Interviewer: The target is the endodeoxyribonuclease RusA from Bifidobacterium.

Target sequence: MSTTGSLVLACHIDGTPATKGSYKPVRNRRTGKTLLVGMNRHEHEWRNRVARAVRSQWFVQHPTRPMPRLDAPLAVRAVFLLPRPKSVSPTARPWPTVSPDVDKLARCLLDALTDSGLIKDDSRVIHLDARKHYADPPRGQVGADITIQTLDKEES

Starting binder sequence: MRPAALLLPMPSGRIYRLEAFPDGSVRVRDANYRPVRSFTVPYGPDSSDRELRRAAVRRALELLR

Computed backbone of the complex, before any changes:
């Protein structure tokens, strides 16, 4: 676990994490129109949850300061806590070695952090530590636990 | 029933994970999800999730380092 610089935010987000989706053209057989099928409802809901949780947690941690739009080098750590399907034995599969892919989960998270307004752009993230686990005890709740740190200009 | 989960960064630099249950019980875990301690907070049938979280945070700040 790598931590350099100053902690900005530590946040838990409830909800089933989503991956970044892709757009596909789909033709409506009745009208003949082509539709661009993109971001699914689950991805939209998850990104909104992330943005709301980030904004809310900012004021919990920094009650007297408005949330900044960080334009500094950033380190982001994320632990995605995924639901274990009932058919999946903790003994036979302790690690989530199936979809969703951790890089796609992280991509969606970084987009959501930009949506929240906390970071100017995800290109500022120069260190990303992303892991996925099943949300079995002791970890508990399905969701994500994230930390965001700034890497100061002189000291980081 | 699922607890409310939240992260609590301390002035010490430590980060705790709190799980606050509707019955007012709160479980504290460290950054590696290991148990640290537990406590209770006042709650009522009309207590909101936000009120439960605030009470858990307030008490945790008194008890933890």
């Amino acid at each position: 676990m790598s931590t350099t610089g100053s902690l900005v935010l530590a946040c838990h987000i409830d909800g089933t994490p989503a991956t970044k989706g892709s757009y596909k053209p789909v033709r409506n057989r009745r009208t003949g129109k082509t539709l661009l099928v993109g971001m699914n409802r689950h991805e939209h809901e998850w990104r909104n949850r992330v943005a709301r949780a980030v904004r809310s947690q900012w004021f919990v941690q920094h009650p007297t300061r408005p949330m900044p739009r960080l334009d500094a080098p950033l380190a982001v750590r994320a632990v995605f806590l995924l639901p274990r399907p009932k058919s999946v034995s903790p003994t036979a599969r302790p690690w989530p070695t199936v979809s969703p892919d951790v890089d796609k989960l992280a991509r969606c998270l970084l987009d959501a952090l930009t949506d929240s307004g906390l970071i100017k752009d995800d290109s500022r993230v120069i260190h990303l530590d992303a892991r996925k686990h099943y949300a079995d005890p002791p970890r508990g709740q399905v969701g994500a636990d994230i930390t965001i740190q700034t890497l100061d200009k002189e000291e980081s | 029933m699922r607890p409310a989960a939240l992260l609590l960064p301390m002035p010490s630099g430590r980060i705790y994970r709190l799980e606050a249950f509707p019955d007012g019980s709160v479980r504290v875990r460290d950054a590696n999800y290991r148990p640290v301690r537990s406590f209770t907070v006042p709650y009522g049938p009309d207590s909101s999730d936000r009120e439960l979280r605030r009470a858990a945070v307030r008490r945790a700040l008194e008890l933890l380092r």

Designer: All structures and binding effects here are computed predictions, not experimental measurements.

Interviewer: Does L7S in the binder strengthen or weaken the complex?

Designer: It weakens it greatly, by prediction. The binder's L7, on the first strand, rests against the target's A10, C11 and D145, and its backbone hydrogen-bonds to the target's Q57. With serine, no reliable binding arrangement emerges, perhaps because so small a side chain cannot replace leucine's packing. The starting design remains the incumbent, our best so far.

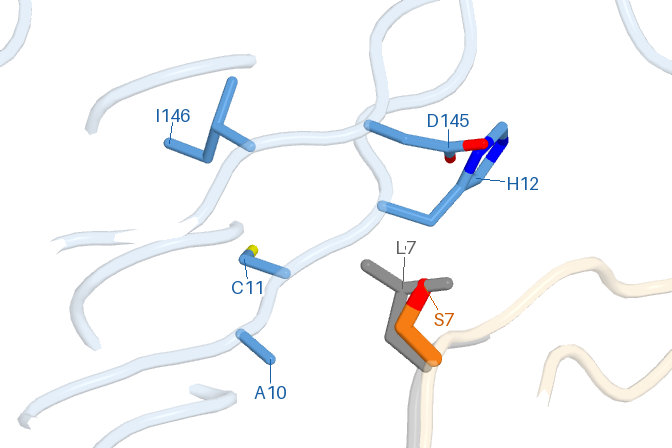
L7S laid onto the earlier pose near the target's A10, C11 and D145, with the old side chain gray, the new one orange and target residues blue. Here and below, any dashes link polar atoms that lie close in one sampled model; the text goes by what most predictions agree on, which may be fewer bonds.

Interviewer: Does L7N/R17T make this a better binder?

Designer: No, it is predicted to be about the same, though it sits differently on the target. The binder's R17, on the second strand, forms a salt bridge with the target's D145 and a hydrogen bond to the backbone of R139. Threonine keeps no lasting contact, but the new asparagine hydrogen-bonds to both of those partners. It may be standing in for the arginine, although the paired replacements cannot be judged separately. We keep the incumbent.

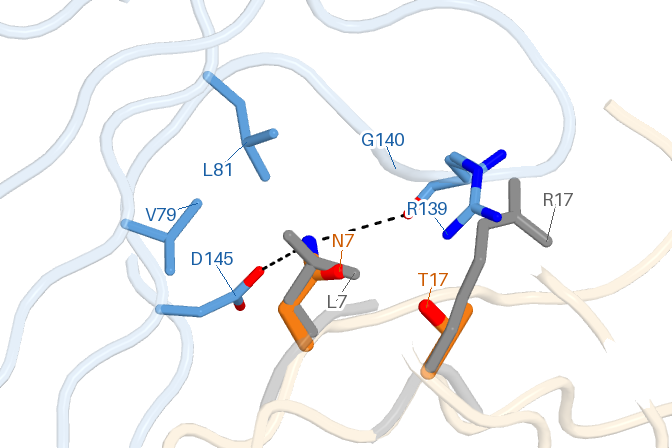
L7N/R17T, with the old binder laid onto the new pose, near the target's V79, L81, R139 and D145.

Interviewer: Is Y33F affinity-enhancing, affinity-reducing or neutral?

Designer: Affinity-reducing, in the model. The binder's Y33 sits in a loop, leaning on the target's R139 and hydrogen-bonding to D145. Phenylalanine keeps the ring but lacks the hydroxyl, and its placement on the target becomes uncertain. That suggests the hydrogen bond matters, and the tyrosine stays.

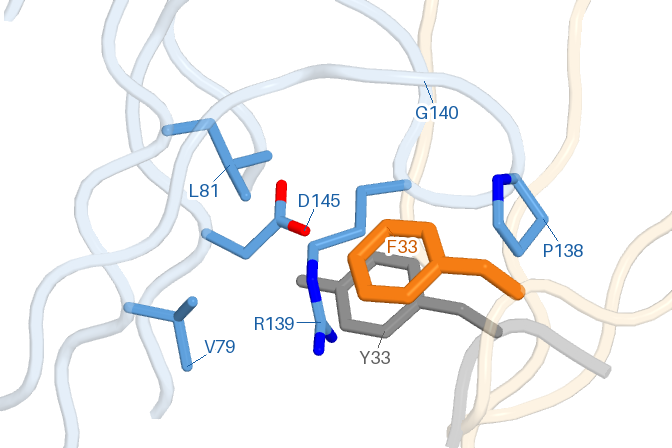
Y33F with the target's V79, L81, R139 and D145.

Interviewer: What does L7F do to the strength of the complex?

Designer: It is predicted to weaken it sharply, leaving no dependable pose. Phenylalanine is hydrophobic like leucine, but its broad, rigid ring may not fit against the target's A10, C11 and D145. Hydrophobicity alone seems insufficient, so we keep leucine.

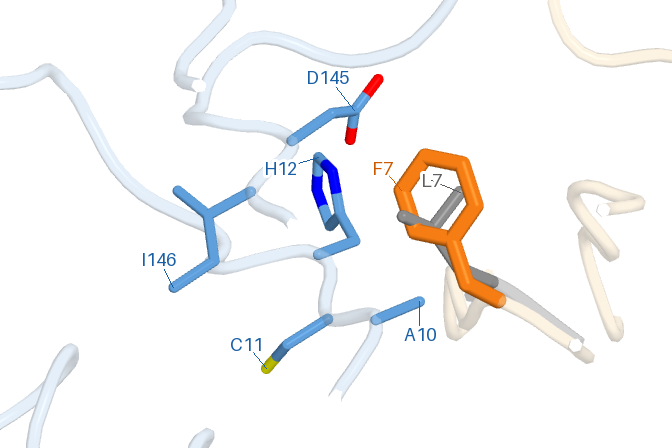
L7F with the target's A10, C11, H12 and D145.

Interviewer: Does Y33Q give a better binder?

Designer: No, a much worse one is expected, and the model cannot place it convincingly. Glutamine can form hydrogen bonds, but it lacks the ring that lies against the target's R139 and may not reach D145. Together with Y33F, this suggests that both ring and hydroxyl contribute. The incumbent stands.

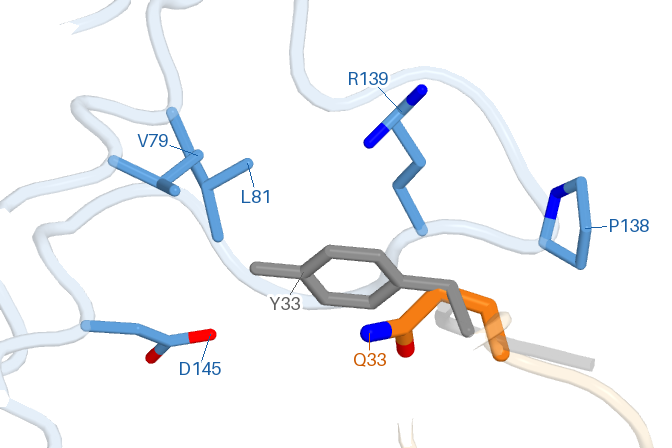
Y33Q with the target's V79, L81, R139 and D145.

Interviewer: How would you classify L6A?

Designer: As affinity-enhancing, by prediction. The binder's position 6, on the first strand, only grazes the target's H12, whether it holds leucine or alanine, so the contacts do not explain the gain. The L6A design becomes the incumbent.

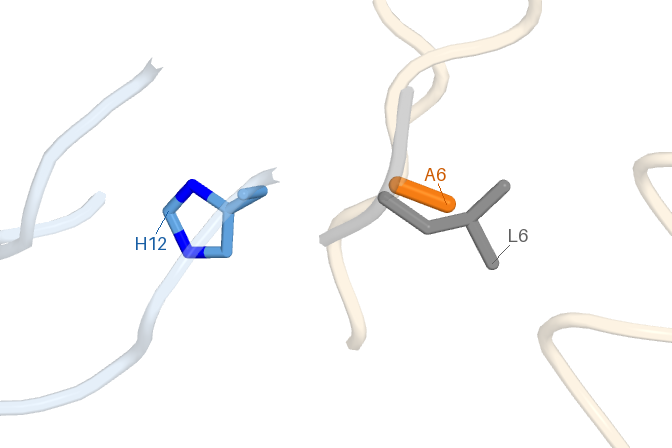
L6A beside the target's H12.

Interviewer: Does R53Y strengthen or weaken that complex?

Designer: It weakens it in the model. The binder's R53, on the helix, brushes the target's D14, whereas tyrosine brushes Q57 and V60. Losing a positive charge near an aspartate could be the cost, but such faint contacts are thin evidence. Arginine stays.

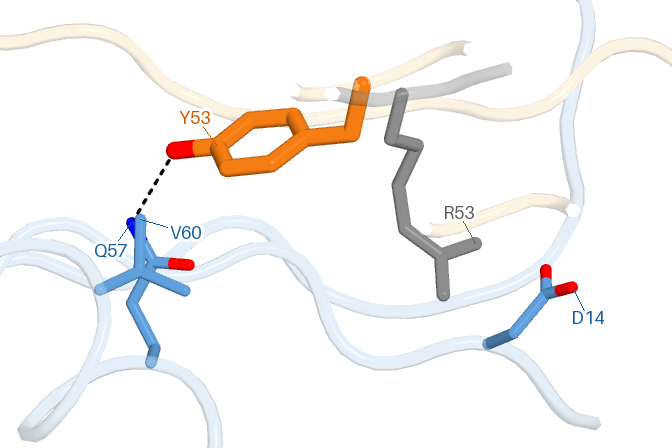
R53Y with the target's D14, Q57 and V60.

Interviewer: Is the binder any better with R17Q?

Designer: No, it is predicted to be far worse, with no trustworthy pose. Glutamine is shorter and uncharged, so it cannot reproduce arginine's salt bridge to the target's D145. Unlike L7N/R17T, this design has no new asparagine to take over arginine's partners, which may explain the difference. We retain R17.

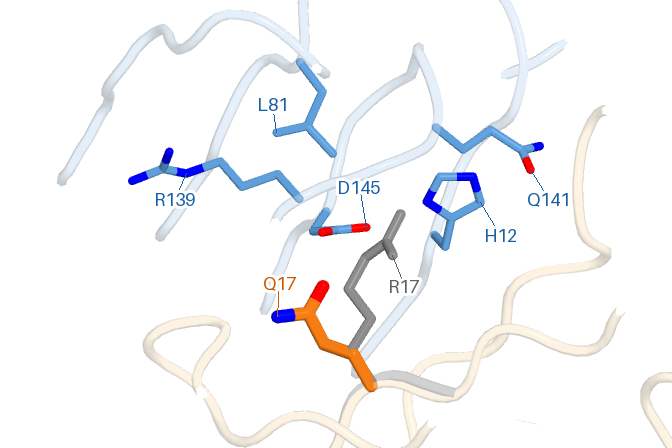
R17Q laid onto the earlier pose near the target's H12, R139, Q141 and D145.

Interviewer: Which affinity class does A31G fall into?

Designer: Affinity-reducing, as computed. The binder's A31, in a loop, makes glancing contact with the target's R77, and glycine holds no steady contact at all. Its flexibility might also loosen the loop that carries the binder's Y33. The replacement is dropped.

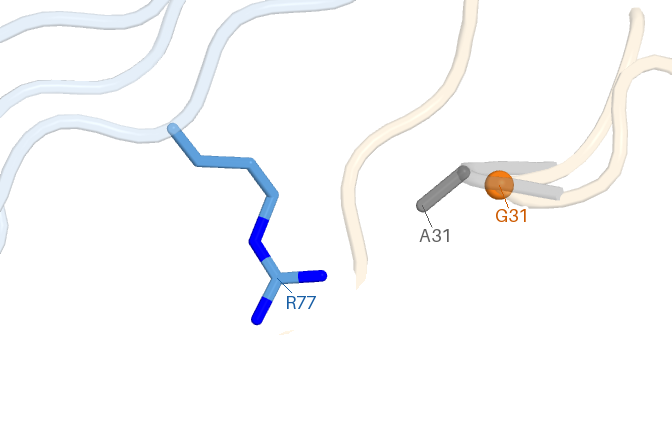
A31G beside the target's R77.

Interviewer: Is the complex stronger or weaker with L7V?

Designer: Far weaker, the model says, and the binder finds no convincing position. In the incumbent, its L7 nestles against the target's A10, C11, H12 and D145. Valine is shorter and branches nearer the backbone, so it probably cannot cover the same surface. With serine and phenylalanine also faring badly, this pose appears to need leucine's particular shape, and we keep it.

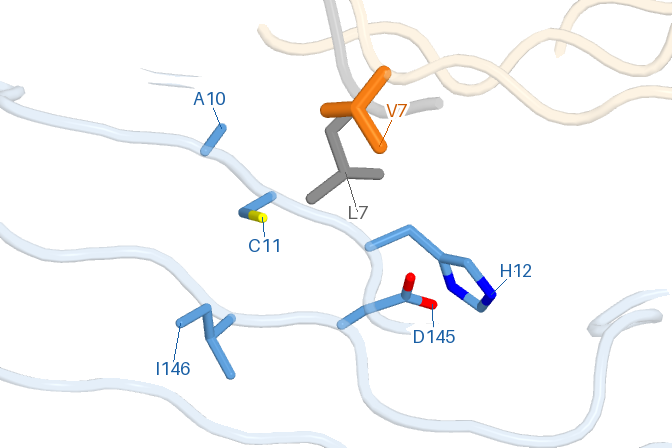
L7V with the target's A10, C11, H12 and D145.

Interviewer: Does P9D make a better binder?

Designer: No, a far worse one, by prediction. The binder's P9, on the first strand, lies against the target's L7, A10 and Q61. Aspartate still touches the target's L7 and hydrogen-bonds to Q61, but it loses A10 and the pose shifts. The binder's Y33 trades the target's V79 for P138, and the binder's V57 meets the target's V60. The new bonds apparently cannot make up for putting a charge on a largely nonpolar patch. Proline stays.

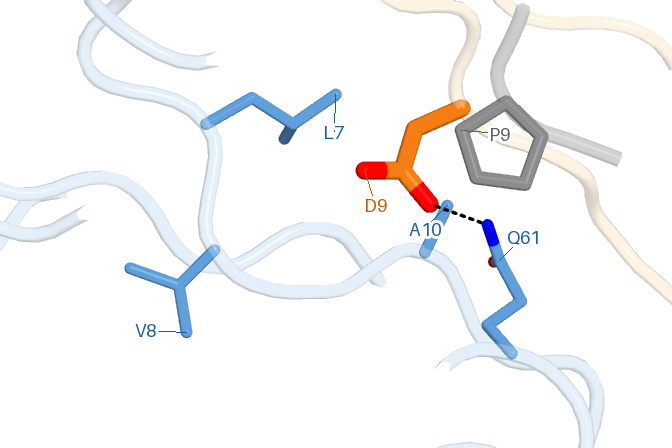
P9D with the target's L7, V8, A10 and Q61.

Interviewer: Would you call E19K enhancing, reducing or neutral for affinity?

Designer: Strongly affinity-reducing, in the prediction. The binder's E19, on the second strand, skims the target's loop at R139, G140 and Q141. Lysine skims the same stretch plus P138, but brings a positive charge near R139, so repulsion is plausible. Elsewhere, the binder's I15 loses the target's A10, while its Y33 and V57 change partners as they do with P9D. The incumbent holds.

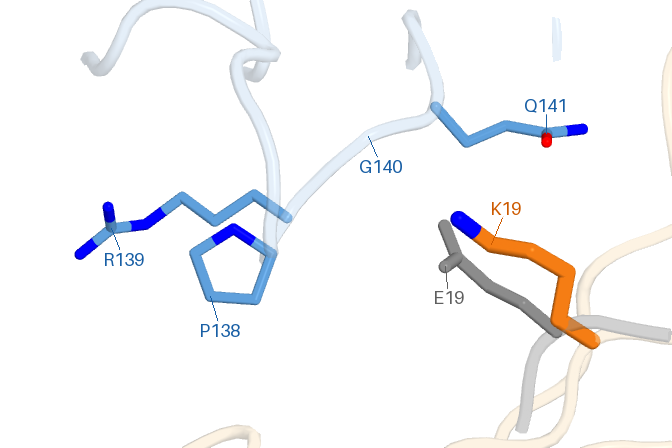
E19K beside the target's P138, R139, G140 and Q141.

Interviewer: Does N32Q/Y33W strengthen or weaken the complex?

Designer: It is expected to weaken it. The binder's loop residue N32 lightly touches the target's R77, and glutamine lets that go. In the incumbent, Y33 lies against the target's V79, L81 and R139 and hydrogen-bonds to D145. Tryptophan touches only P138 and R139, and a new hydrogen bond from the binder's E19 to the target's Q141 does not rescue the design. Losing tyrosine's contacts is a likely cause, though the pair leaves that unproven. Neither replacement is kept.

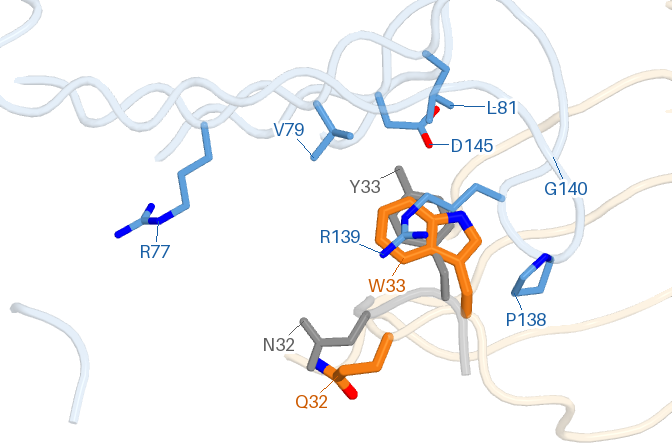
N32Q/Y33W with the target's R77, V79, L81, P138, R139 and D145.

Interviewer: Does I15L improve the binder?

Designer: No, it makes a worse one in the model. The binder's I15, on the second strand, presses against the target's L7 and A10. Leucine only grazes A10 and T147, and the binder's own L7 loses the target's H12. The two side chains are the same size, so the position of the branch probably matters. Isoleucine stays.

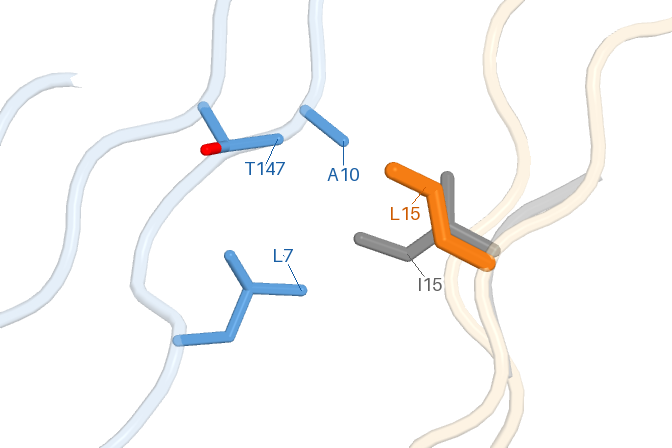
I15L with the target's L7, A10 and T147.

Interviewer: How do you classify A31L/N32E?

Designer: Affinity-enhancing, by prediction. Both original loop residues merely brush the target's R77. Now the backbone of the binder's L31 hydrogen-bonds to R77, and its E32 forms salt bridges with the target's R77 and R131. A negative charge suits those arginines, while leucine may help position the loop, but neither replacement can be credited alone. Both join L6A in the new incumbent.

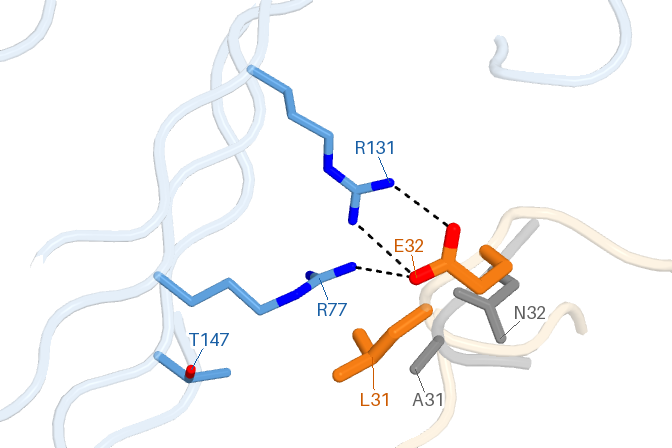
A31L/N32E with the target's R77, R131 and T147.

Interviewer: Does A5V strengthen or weaken the complex?

Designer: It strengthens it, as modelled. The incumbent's A5, on the first strand, rests on the target's H12, and valine reaches Q141 as well. The extra bulk probably fills that space better. The gain comes even though the binder's D49 now lies close to the target's D14, another negative charge. This design becomes the incumbent.

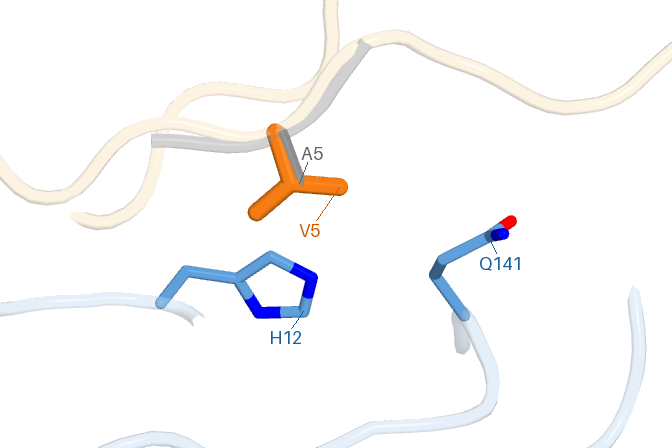
A5V with the target's H12 and Q141.

Interviewer: Does R2A make it a better binder?

Designer: No, it is predicted to be much the same. The binder's R2, in the opening loop, leans on the target's Q141, whereas alanine just brushes R139. The binder's Y33 also loses the target's L81. Neither contact seems decisive here, and the incumbent stays.

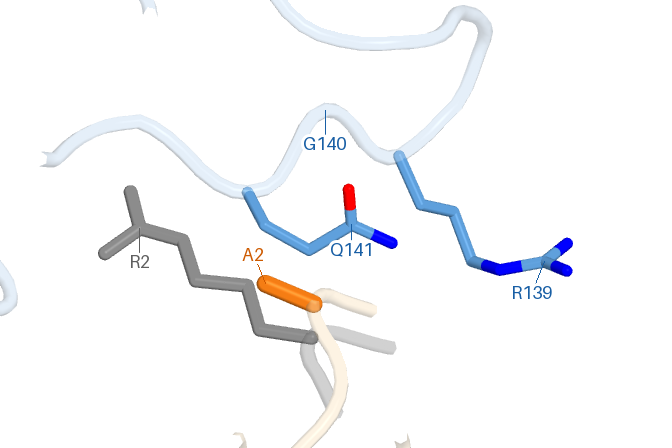
R2A with the target's R139, G140 and Q141.

Interviewer: Which design is best overall?

Designer: The one carrying A5V/L6A/A31L/N32E. It is predicted to bind far better than the starting design, and its interface is modelled with confidence.

Final binder sequence: MRPAVALLPMPSGRIYRLEAFPDGSVRVRDLEYRPVRSFTVPYGPDSSDRELRRAAVRRALELLR

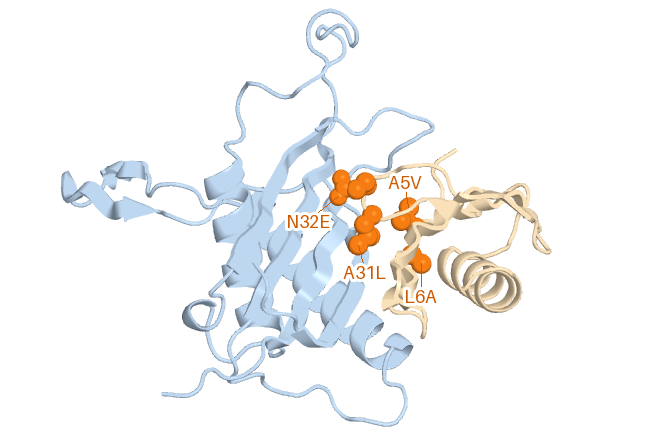
The whole final complex, with the target pale blue, the binder pale orange and the side chains that differ from the start as orange spheres.

Interviewer: What does this target want from a binder?

Designer: The predictions favor closely fitted nonpolar side chains along the target's L7, A10, C11 and H12. On the binder, that means leucine at 7, proline at 9, isoleucine at 15 and valine at 5. Alanine is preferred to leucine at 6, for reasons the contacts do not reveal.

They also favor good partners for the target's D145: a salt bridge from the binder's R17 and a hydrogen bond from its Y33, whose ring covers the target's V79 and L81. The target's R77 and R131 are well served by the binder's L31 and E32 together, which supply a backbone hydrogen bond and a negative charge.

In this pose, the predictions argue against changing the binder's side-chain shape at 7 or 15, removing the charge at 17, or giving up the ring or hydroxyl at 33. They also disfavor aspartate at 9, lysine at 19, glycine at 31 and tyrosine at 53. Even a conservative replacement can be costly where the fit is close.